Researcher: The target is ADP-ribosylation factor D1A from Arabidopsis, or possibly one domain of it. The binder is an 84-residue minibinder.

Target sequence: MGTTLGKPFAGFFHQEEARIVLFGLGGTGKSSIMHKFKTGETLTTTMPTVGLNVESVKYKDSNLCFWEMGGQQCYMWFPLWKHWFQEIAGLVLVVDSTGRDQIEETKDFLNVVIDEIQGSVPDNAPVLVYGNKHEVPGAMSASEISNKLDLTSLRKKNWQRNWHVQSSCAFSGDGLHEGLDWLLKNAERM

Starting binder sequence: QFSPHDYFLQLAAFIIIIAEHSGLLSEEEVEKLRESLEELMAETEGNDDAEELGALIQKIVDELFPEAKDFVKEMIKDTLEYLQ

Where does the binder sit, and what does the surface offer?

Modeller: It sits on a largely greasy, aromatic surface. The target's F9, F12, W77, L80 and W84 lie in helices, M47, V54 and W67 in strands, and V50 in a loop. Polar groups line the edges: T45 and S56 in strands, K82 and H83 in a helix. Binder helix 1 supplies most of the contacts, and helix 4 covers the target's F9, F12 and the stretch from P79 to H83. The structures and the binding effects discussed here may be plausible, but all are computed predictions, not measurements.

Researcher: Start with a pair, E20→L in helix 1 and E39→K in helix 2. What does each residue do beforehand?

Modeller: E20 hydrogen-bonds to the target's T45 and packs against it. E39 has no steady target contact. With both substitutions, predicted binding is essentially unchanged, so the working design stays as it is. L20 gives up the hydrogen bond but still packs on T45, and K39 remains free of the target. The retained packing may offset the lost polar contact.

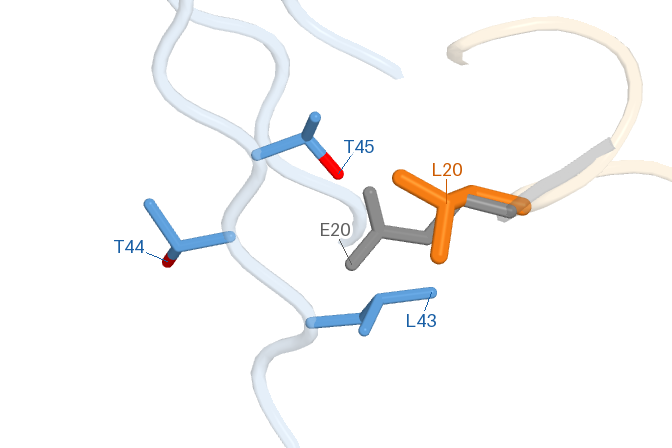
E20→L beside the target's L43, T44 and T45, with the old side chain gray, the new one orange and the target's residues blue. Only one of the repeated predictions is pictured each time, with dashes for its possible hydrogen bonds; a bond that most other predictions lack is treated as absent in the text.

Researcher: Next, F2→Q in the N-terminal loop, with E67→Q in helix 4. F2 looks like an aromatic anchor.

Modeller: F2 packs on the target's Y75 and M76, while E67 only grazes F12. The calculation neither favors nor disfavors this variant clearly, and the working design is kept. Q2 holds on to M76 but loses Y75, and Q67 still only grazes F12. Elsewhere, F14 gains the target's H83 and H21 loses F13. Those small exchanges may cancel out.

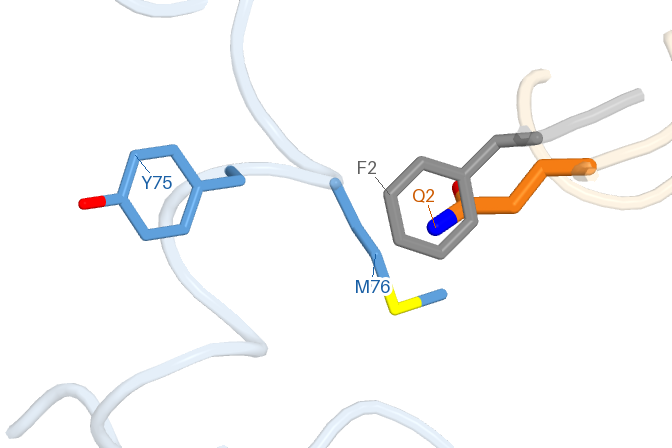
F2→Q at the target's Y75 and M76.

Researcher: Now two helix 1 positions together, I17→T and H21→L. One makes a greasy residue polar, the other a polar residue greasy.

Modeller: I17 packs on the target's M47, L52, V54 and W67. H21 packs on F13, L43 and V54 and hydrogen-bonds to T45 and S56. The pair is computed to be unfavorable, and neither substitution is carried forward. The model doesn't settle on a reliable placement, so there are no new contacts to compare. A likely factor is chemical mismatch: threonine is less greasy than isoleucine, and leucine can't hydrogen-bond through its side chain. The two effects can't be separated.

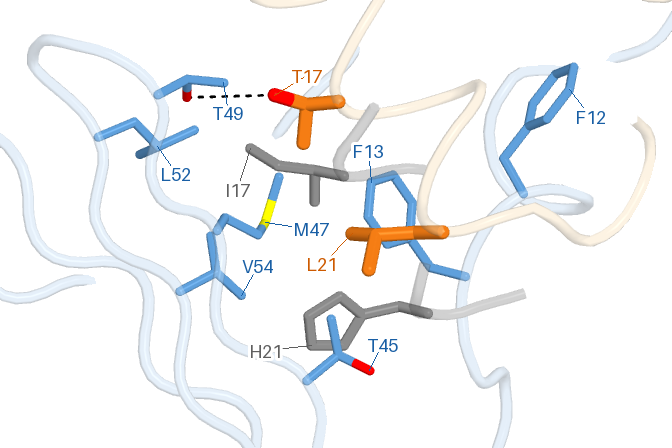
I17→T and H21→L near the target's F12, F13, T45, M47, T49, L52 and V54.

Researcher: What if position 21 stays polar but becomes longer and charged, as H21→R, alongside R34→Q in helix 2?

Modeller: H21 has the contacts just described, and R34 lightly touches the target's T45 and M47. Predicted affinity barely moves, so the working design still has H21 and R34. R21 packs on L43 and V54, keeps the hydrogen bonds to T45 and S56, and adds others to the backbone of L43 and V54. It no longer packs on F13, and Q34 has no steady contact. Arginine seems able to replace histidine here because it can also hydrogen-bond to this polar edge.

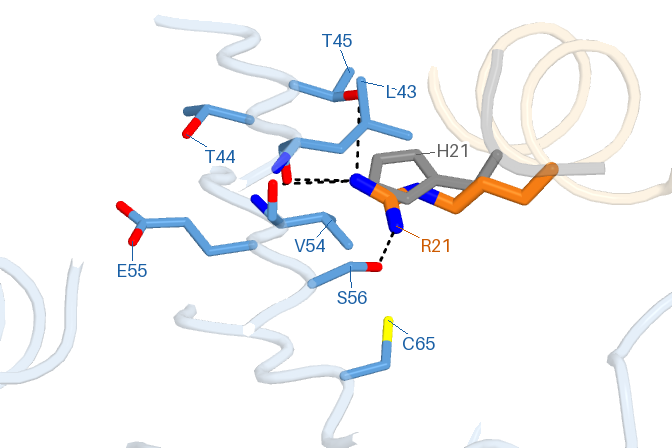
H21→R among the target's L43, T44, T45, V54, E55, S56 and C65.

Researcher: A single substitution now: Q10→A, in helix 1. The glutamine makes a hydrogen bond, so what is at stake?

Modeller: Q10 hydrogen-bonds to the backbone of the target's M76 and packs on M76 and W77. Predicted binding is stronger with alanine, and A10 enters the working design. The hydrogen bond goes, but A10 packs on V50, M76 and W77. F14 loses its contact with W77. Because nothing else changes, the predicted gain belongs to this substitution. A small, nonpolar side chain probably suits these greasy neighbors better than a polar one.

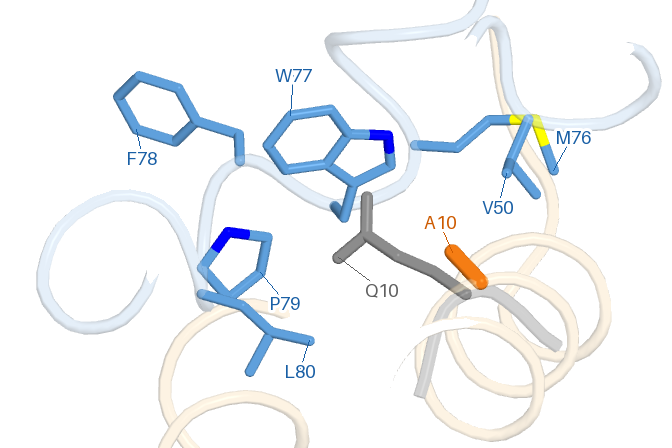
Q10→A at the target's V50, M76, W77, F78, P79 and L80.

Researcher: With A10 in place, take four at once: F2→L, Y7→M, L24→N and E67→I. Two aromatics go, a greasy loop residue turns polar, and an acid turns greasy.

Modeller: F2 packs on the target's Y75 and M76, Y7 on M76 and P79, and L24 on F12, which E67 only grazes. The calculation strongly disfavors the combination, and all four are dropped. L2 keeps both of its contacts, but M7 keeps only P79, N24 merely brushes F12, and I67 does no more than E67 did. The weakened contacts at 7 and 24 may contribute, though the variant can't assign blame to any one change.

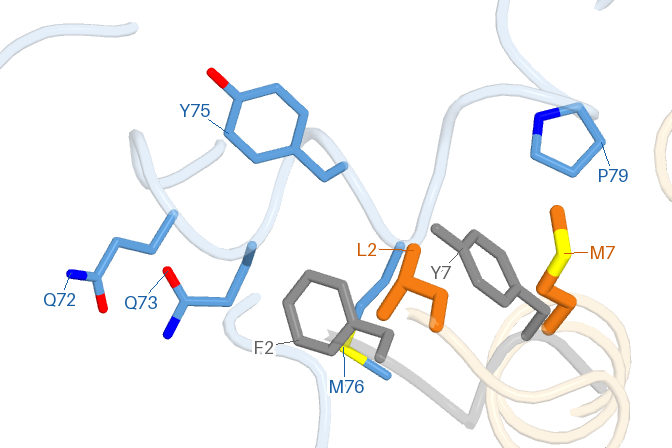
F2→L and Y7→M near the target's Q72, Q73, Y75, M76 and P79.

Researcher: Another set of four: I17→Y, H21→S and S22→Y in helix 1, plus T79→Y in helix 4.

Modeller: I17 packs on the target's T45, M47, L52, V54 and W67. H21 packs on F13, L43 and V54, S22 packs on F12, and T79 lightly touches P79 and L80. Predicted affinity decreases, so the working design is unchanged. There are real gains: Y22 reaches W84 and hydrogen-bonds to E17, and Y79 packs on P79 and L80 and hydrogen-bonds to the backbone of M76. But Y17 loses M47 and L52, and S21 is left with a light touch on T45. Serine may simply be too short to replace histidine, though the cause remains shared among four changes.

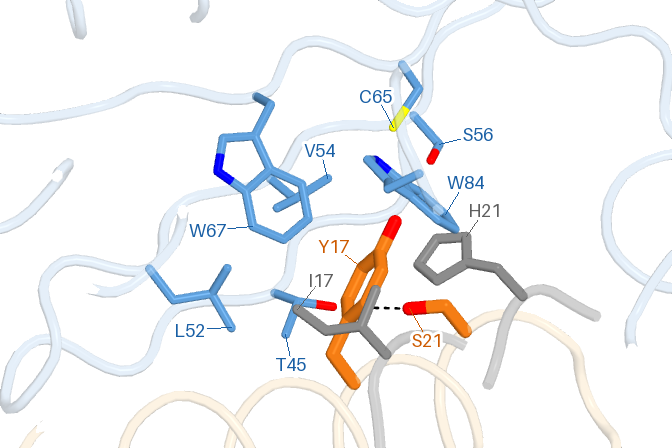
I17→Y and H21→S near the target's T45, L52, V54, S56, C65, W67 and W84.

Researcher: Then F2→Q returns, now with D6→W, L9→V and F71→G. What does F71 cover?

Modeller: F71, in helix 4, packs on the target's F9, F12 and H83. F2 packs on Y75 and M76, D6 on M76, and L9 on T49. The set is computed to be unfavorable and isn't adopted. W6 adds V50 to its contact with M76, but Q2 loses Y75, V9 makes only light contact with T49 and V50, and G71 just brushes P8. Glycine has no side chain to cover the aromatic patch, a plausible part of the loss, though not an isolated one.

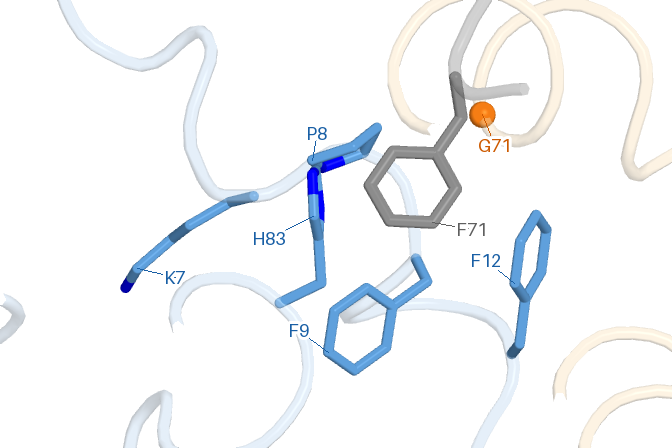
F71→G at the target's K7, P8, F9, F12 and H83.

Researcher: Suppose position 71 stays aromatic but gains a hydroxyl, F71→Y, while I18→V trims helix 1.

Modeller: I18 packs on the target's F9 and F12, and F71 on F9, F12 and H83. Predicted binding is weaker, and the pair is left out. Yet V18 keeps both contacts, while Y71 adds P8 and hydrogen-bonds to H83 and the backbone of F9. A13 and F14 also gain W77. The contacts don't explain the result; they show only that more listed interactions need not mean stronger predicted binding.

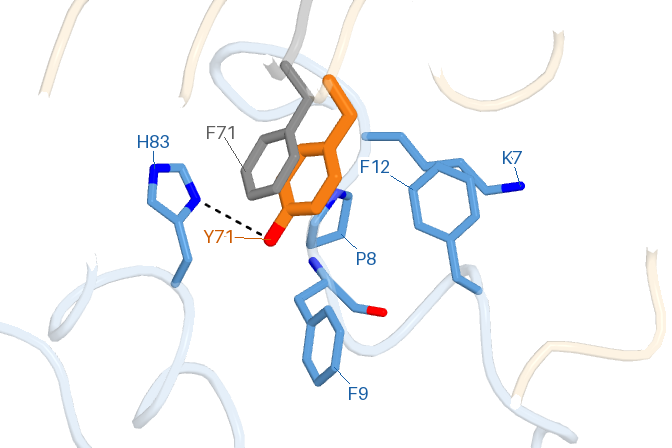
F71→Y at the target's K7, P8, F9, F12 and H83.

Researcher: On the same helix, M75→Y is tested alone. Does a larger aromatic fit there?

Modeller: M75 packs on the target's L80. The calculation disfavors tyrosine, and methionine stays. Y75 keeps L80 and adds H83, and A13 and F14 both gain W77, but F71 loses F9 and H83. The bulkier side chain may disturb its neighbor's packing. Here the predicted penalty does belong to a single substitution.

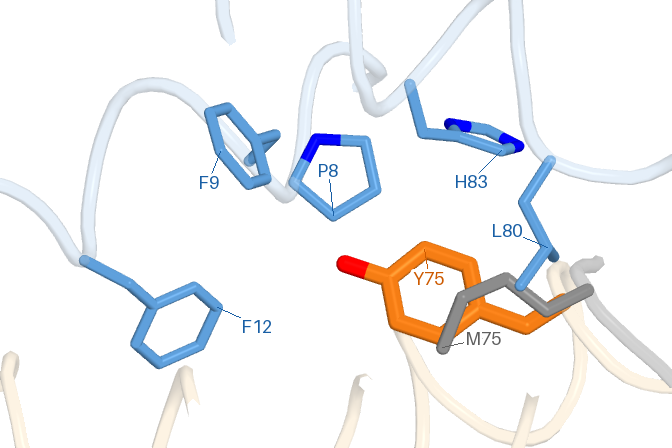
M75→Y near the target's P8, F9, F12, L80 and H83.

Researcher: F71→G comes back with a different partner, D78→A, also in helix 4.

Modeller: F71 has its contacts with the target's F9, F12 and H83. D78 forms a salt bridge with K82 and a hydrogen bond to H83. The variant comes out with weaker predicted binding, so both original residues remain. G71 has no steady contact, A78 only packs on H83, and the whole binder shifts, with Y7, L11 and F14 trading partners. Lost aromatic cover and lost charge pairing could both matter; this test can't divide them.

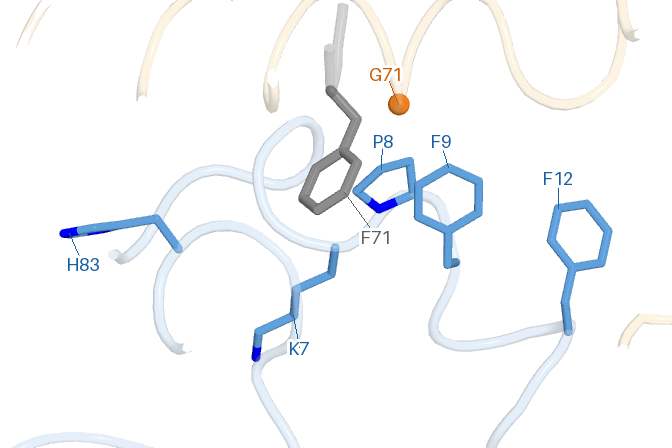
F71→G at the target's K7, P8, F9, F12 and H83.

Researcher: Four more: A10→G, F14→D and E20→Q in helix 1, and E74→K in helix 4. F14 seems deeply involved.

Modeller: It packs on the target's F9, W67, L80, H83 and W84. A10 packs on V50, M76 and W77, E20 hydrogen-bonds to T45, and E74 lightly touches H83. Predicted affinity decreases sharply, and none of the four is retained. The model gives no dependable placement, so new contacts can't be read. Putting a charged aspartate among those mostly greasy residues is a likely problem, but the other three changes may contribute.

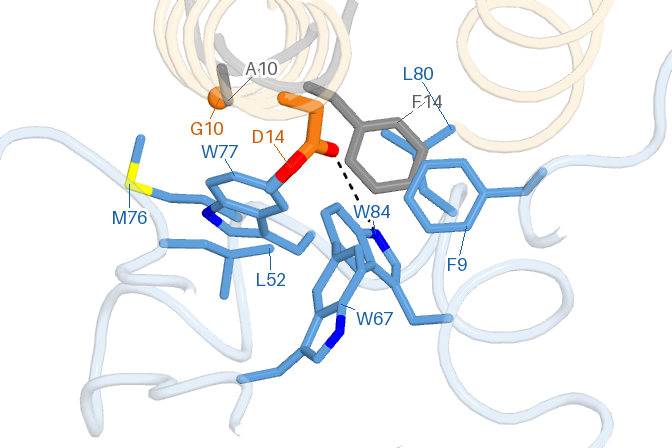
A10→G and F14→D near the target's F9, L52, W67, M76, W77, L80 and W84.

Researcher: H21→R reappears, with I18→M, G54→A in helix 3 and T79→I in helix 4.

Modeller: H21 packs on the target's F13, L43 and V54, I18 on F9 and F12, and T79 lightly touches P79 and L80. G54 has no steady contact. This combination is favored by the calculation, and all four substitutions join the working design. M18 keeps F9 and F12, and I79 now packs firmly on P79 and L80. R21 keeps H21's packing and adds hydrogen bonds to T45, S56 and the backbone of L43 and V54. A54 still touches nothing. Better greasy packing at 79 and more polar contact at 21 are plausible contributors, but the gain belongs to the set.

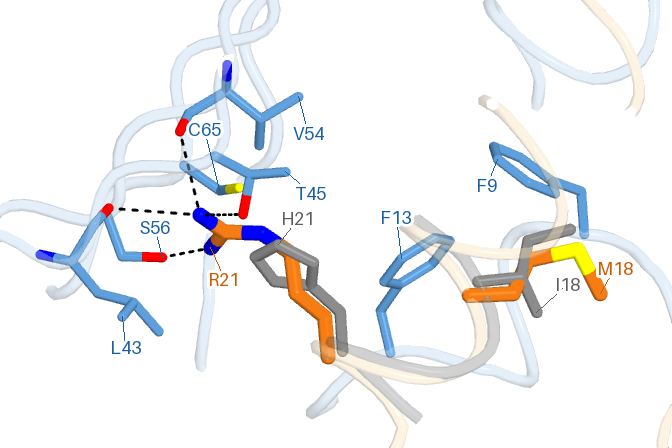
I18→M and H21→R near the target's F9, F13, L43, T45, V54, S56 and C65.

Researcher: Return to position 20, now with E20→A as the only change.

Modeller: E20 hydrogen-bonds to the target's T45. Predicted binding is much weaker with alanine, so E20 stays. A20 has no steady contact, and gains by L11 on L80 and by A13 on V50 and W77 don't compensate. The likely reason is the lost contact with T45. L20 still packed there in the earlier, near-neutral pair, although that test used a different background.

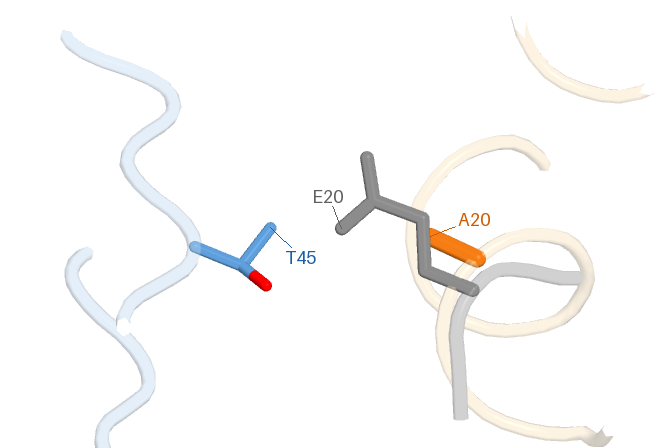
E20→A beside the target's T45.

Researcher: And I79→L, again alone? It's a swap between two greasy residues of the same size.

Modeller: I79 packs on the target's P79 and L80. Leucine is strongly disfavored by the calculation, and I79 stays. L79 keeps P79 but loses L80. D6 also loses M76 and Y82 loses F78, while L11 gains L80, A13 gains W77 and F14 gains W67. The different branching of the side chain may matter, but the contacts only partly account for so large a predicted drop.

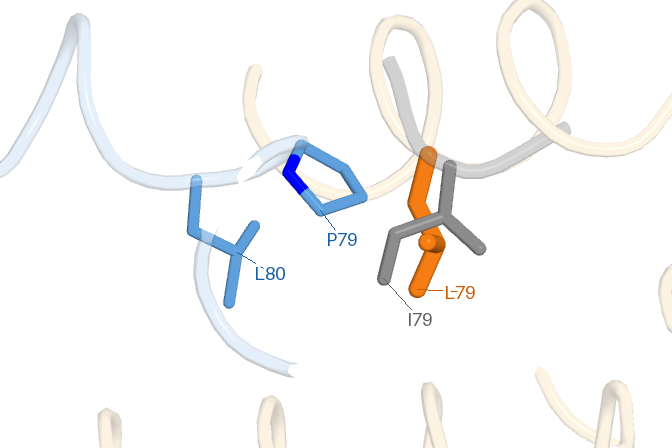
I79→L at the target's P79 and L80.

Researcher: Last pair: A13→H in helix 1 and F71→L in helix 4.

Modeller: A13 packs on the target's M47, and F71 on P8, F9, F12 and H83. Predicted binding is stronger, and both substitutions are kept. H13 adds V50 to M47. L71 retains P8, F9 and F12 but gives up H83, while M75 gains F9 and H83 and L11 gains L80. The smaller leucine may leave M75 more room, but the two changes aren't tested separately.

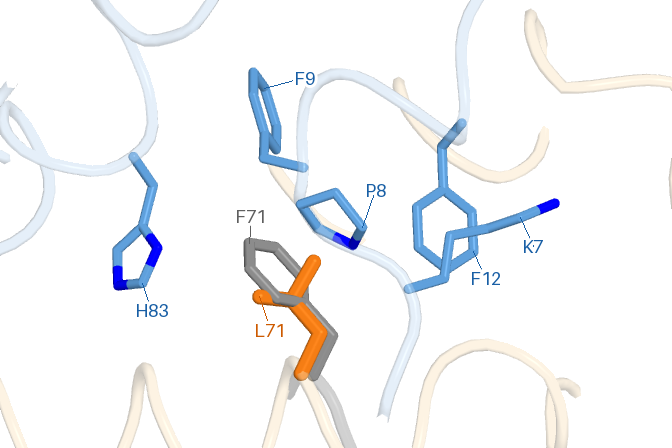
F71→L at the target's K7, P8, F9, F12 and H83.

Researcher: So which design finishes on top?

Modeller: This last one. It carries Q10→A, A13→H, I18→M, H21→R, G54→A, F71→L and T79→I, and its predicted binding is much stronger than the starting design's.

Final binder sequence: QFSPHDYFLALAHFIIIMAERSGLLSEEEVEKLRESLEELMAETEGNDDAEELAALIQKIVDELFPEAKDLVKEMIKDILEYLQ

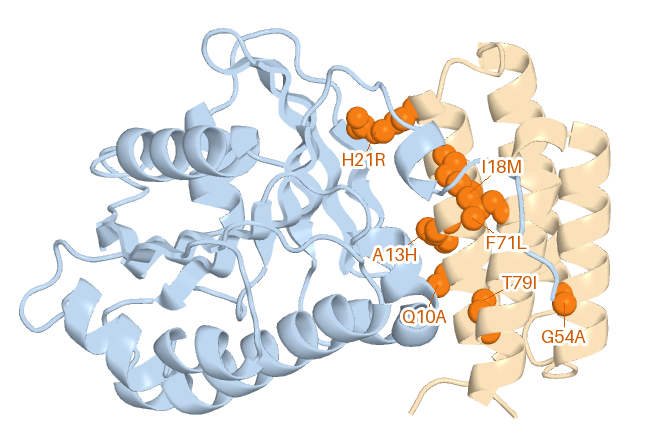
The whole final complex, with the target pale blue, the binder pale orange and the side chains that differ from the start shown as orange spheres.

Researcher: What, then, does this target want from a binder?

Modeller: Above all, the predictions favor a greasy helix 1 with polar contacts at its edge. Small, nonpolar A10 suits the target's M76 and W77, the clearest single gain. F14 and I17 fill the aromatic center; replacing them with aspartate at 14, or threonine or tyrosine at 17, appears only in weaker combinations. M18 covers F9 and F12. At 21, the predictions favor a side chain that reaches T45 and S56 and hydrogen-bonds there; arginine does, while leucine and serine occur only in losing sets. Position 20 should keep touching T45, since alanine alone is costly.

On helix 4, L71 works in the best combination, whereas glycine loses cover over F9 and F12 and appears twice in weaker variants. M75 is preferred to tyrosine, and I79 to leucine, both in single tests. D78 is worth keeping for its salt bridge with K82, though its removal is never tested alone. F2 is less certain: glutamine there is nearly neutral in one pair but part of a weaker set later.

The things to avoid are charge in the greasy center, side chains too short to reach their partners, and extra bulk that disturbs neighbors. Counting contacts isn't enough, as the tyrosine at 71 shows.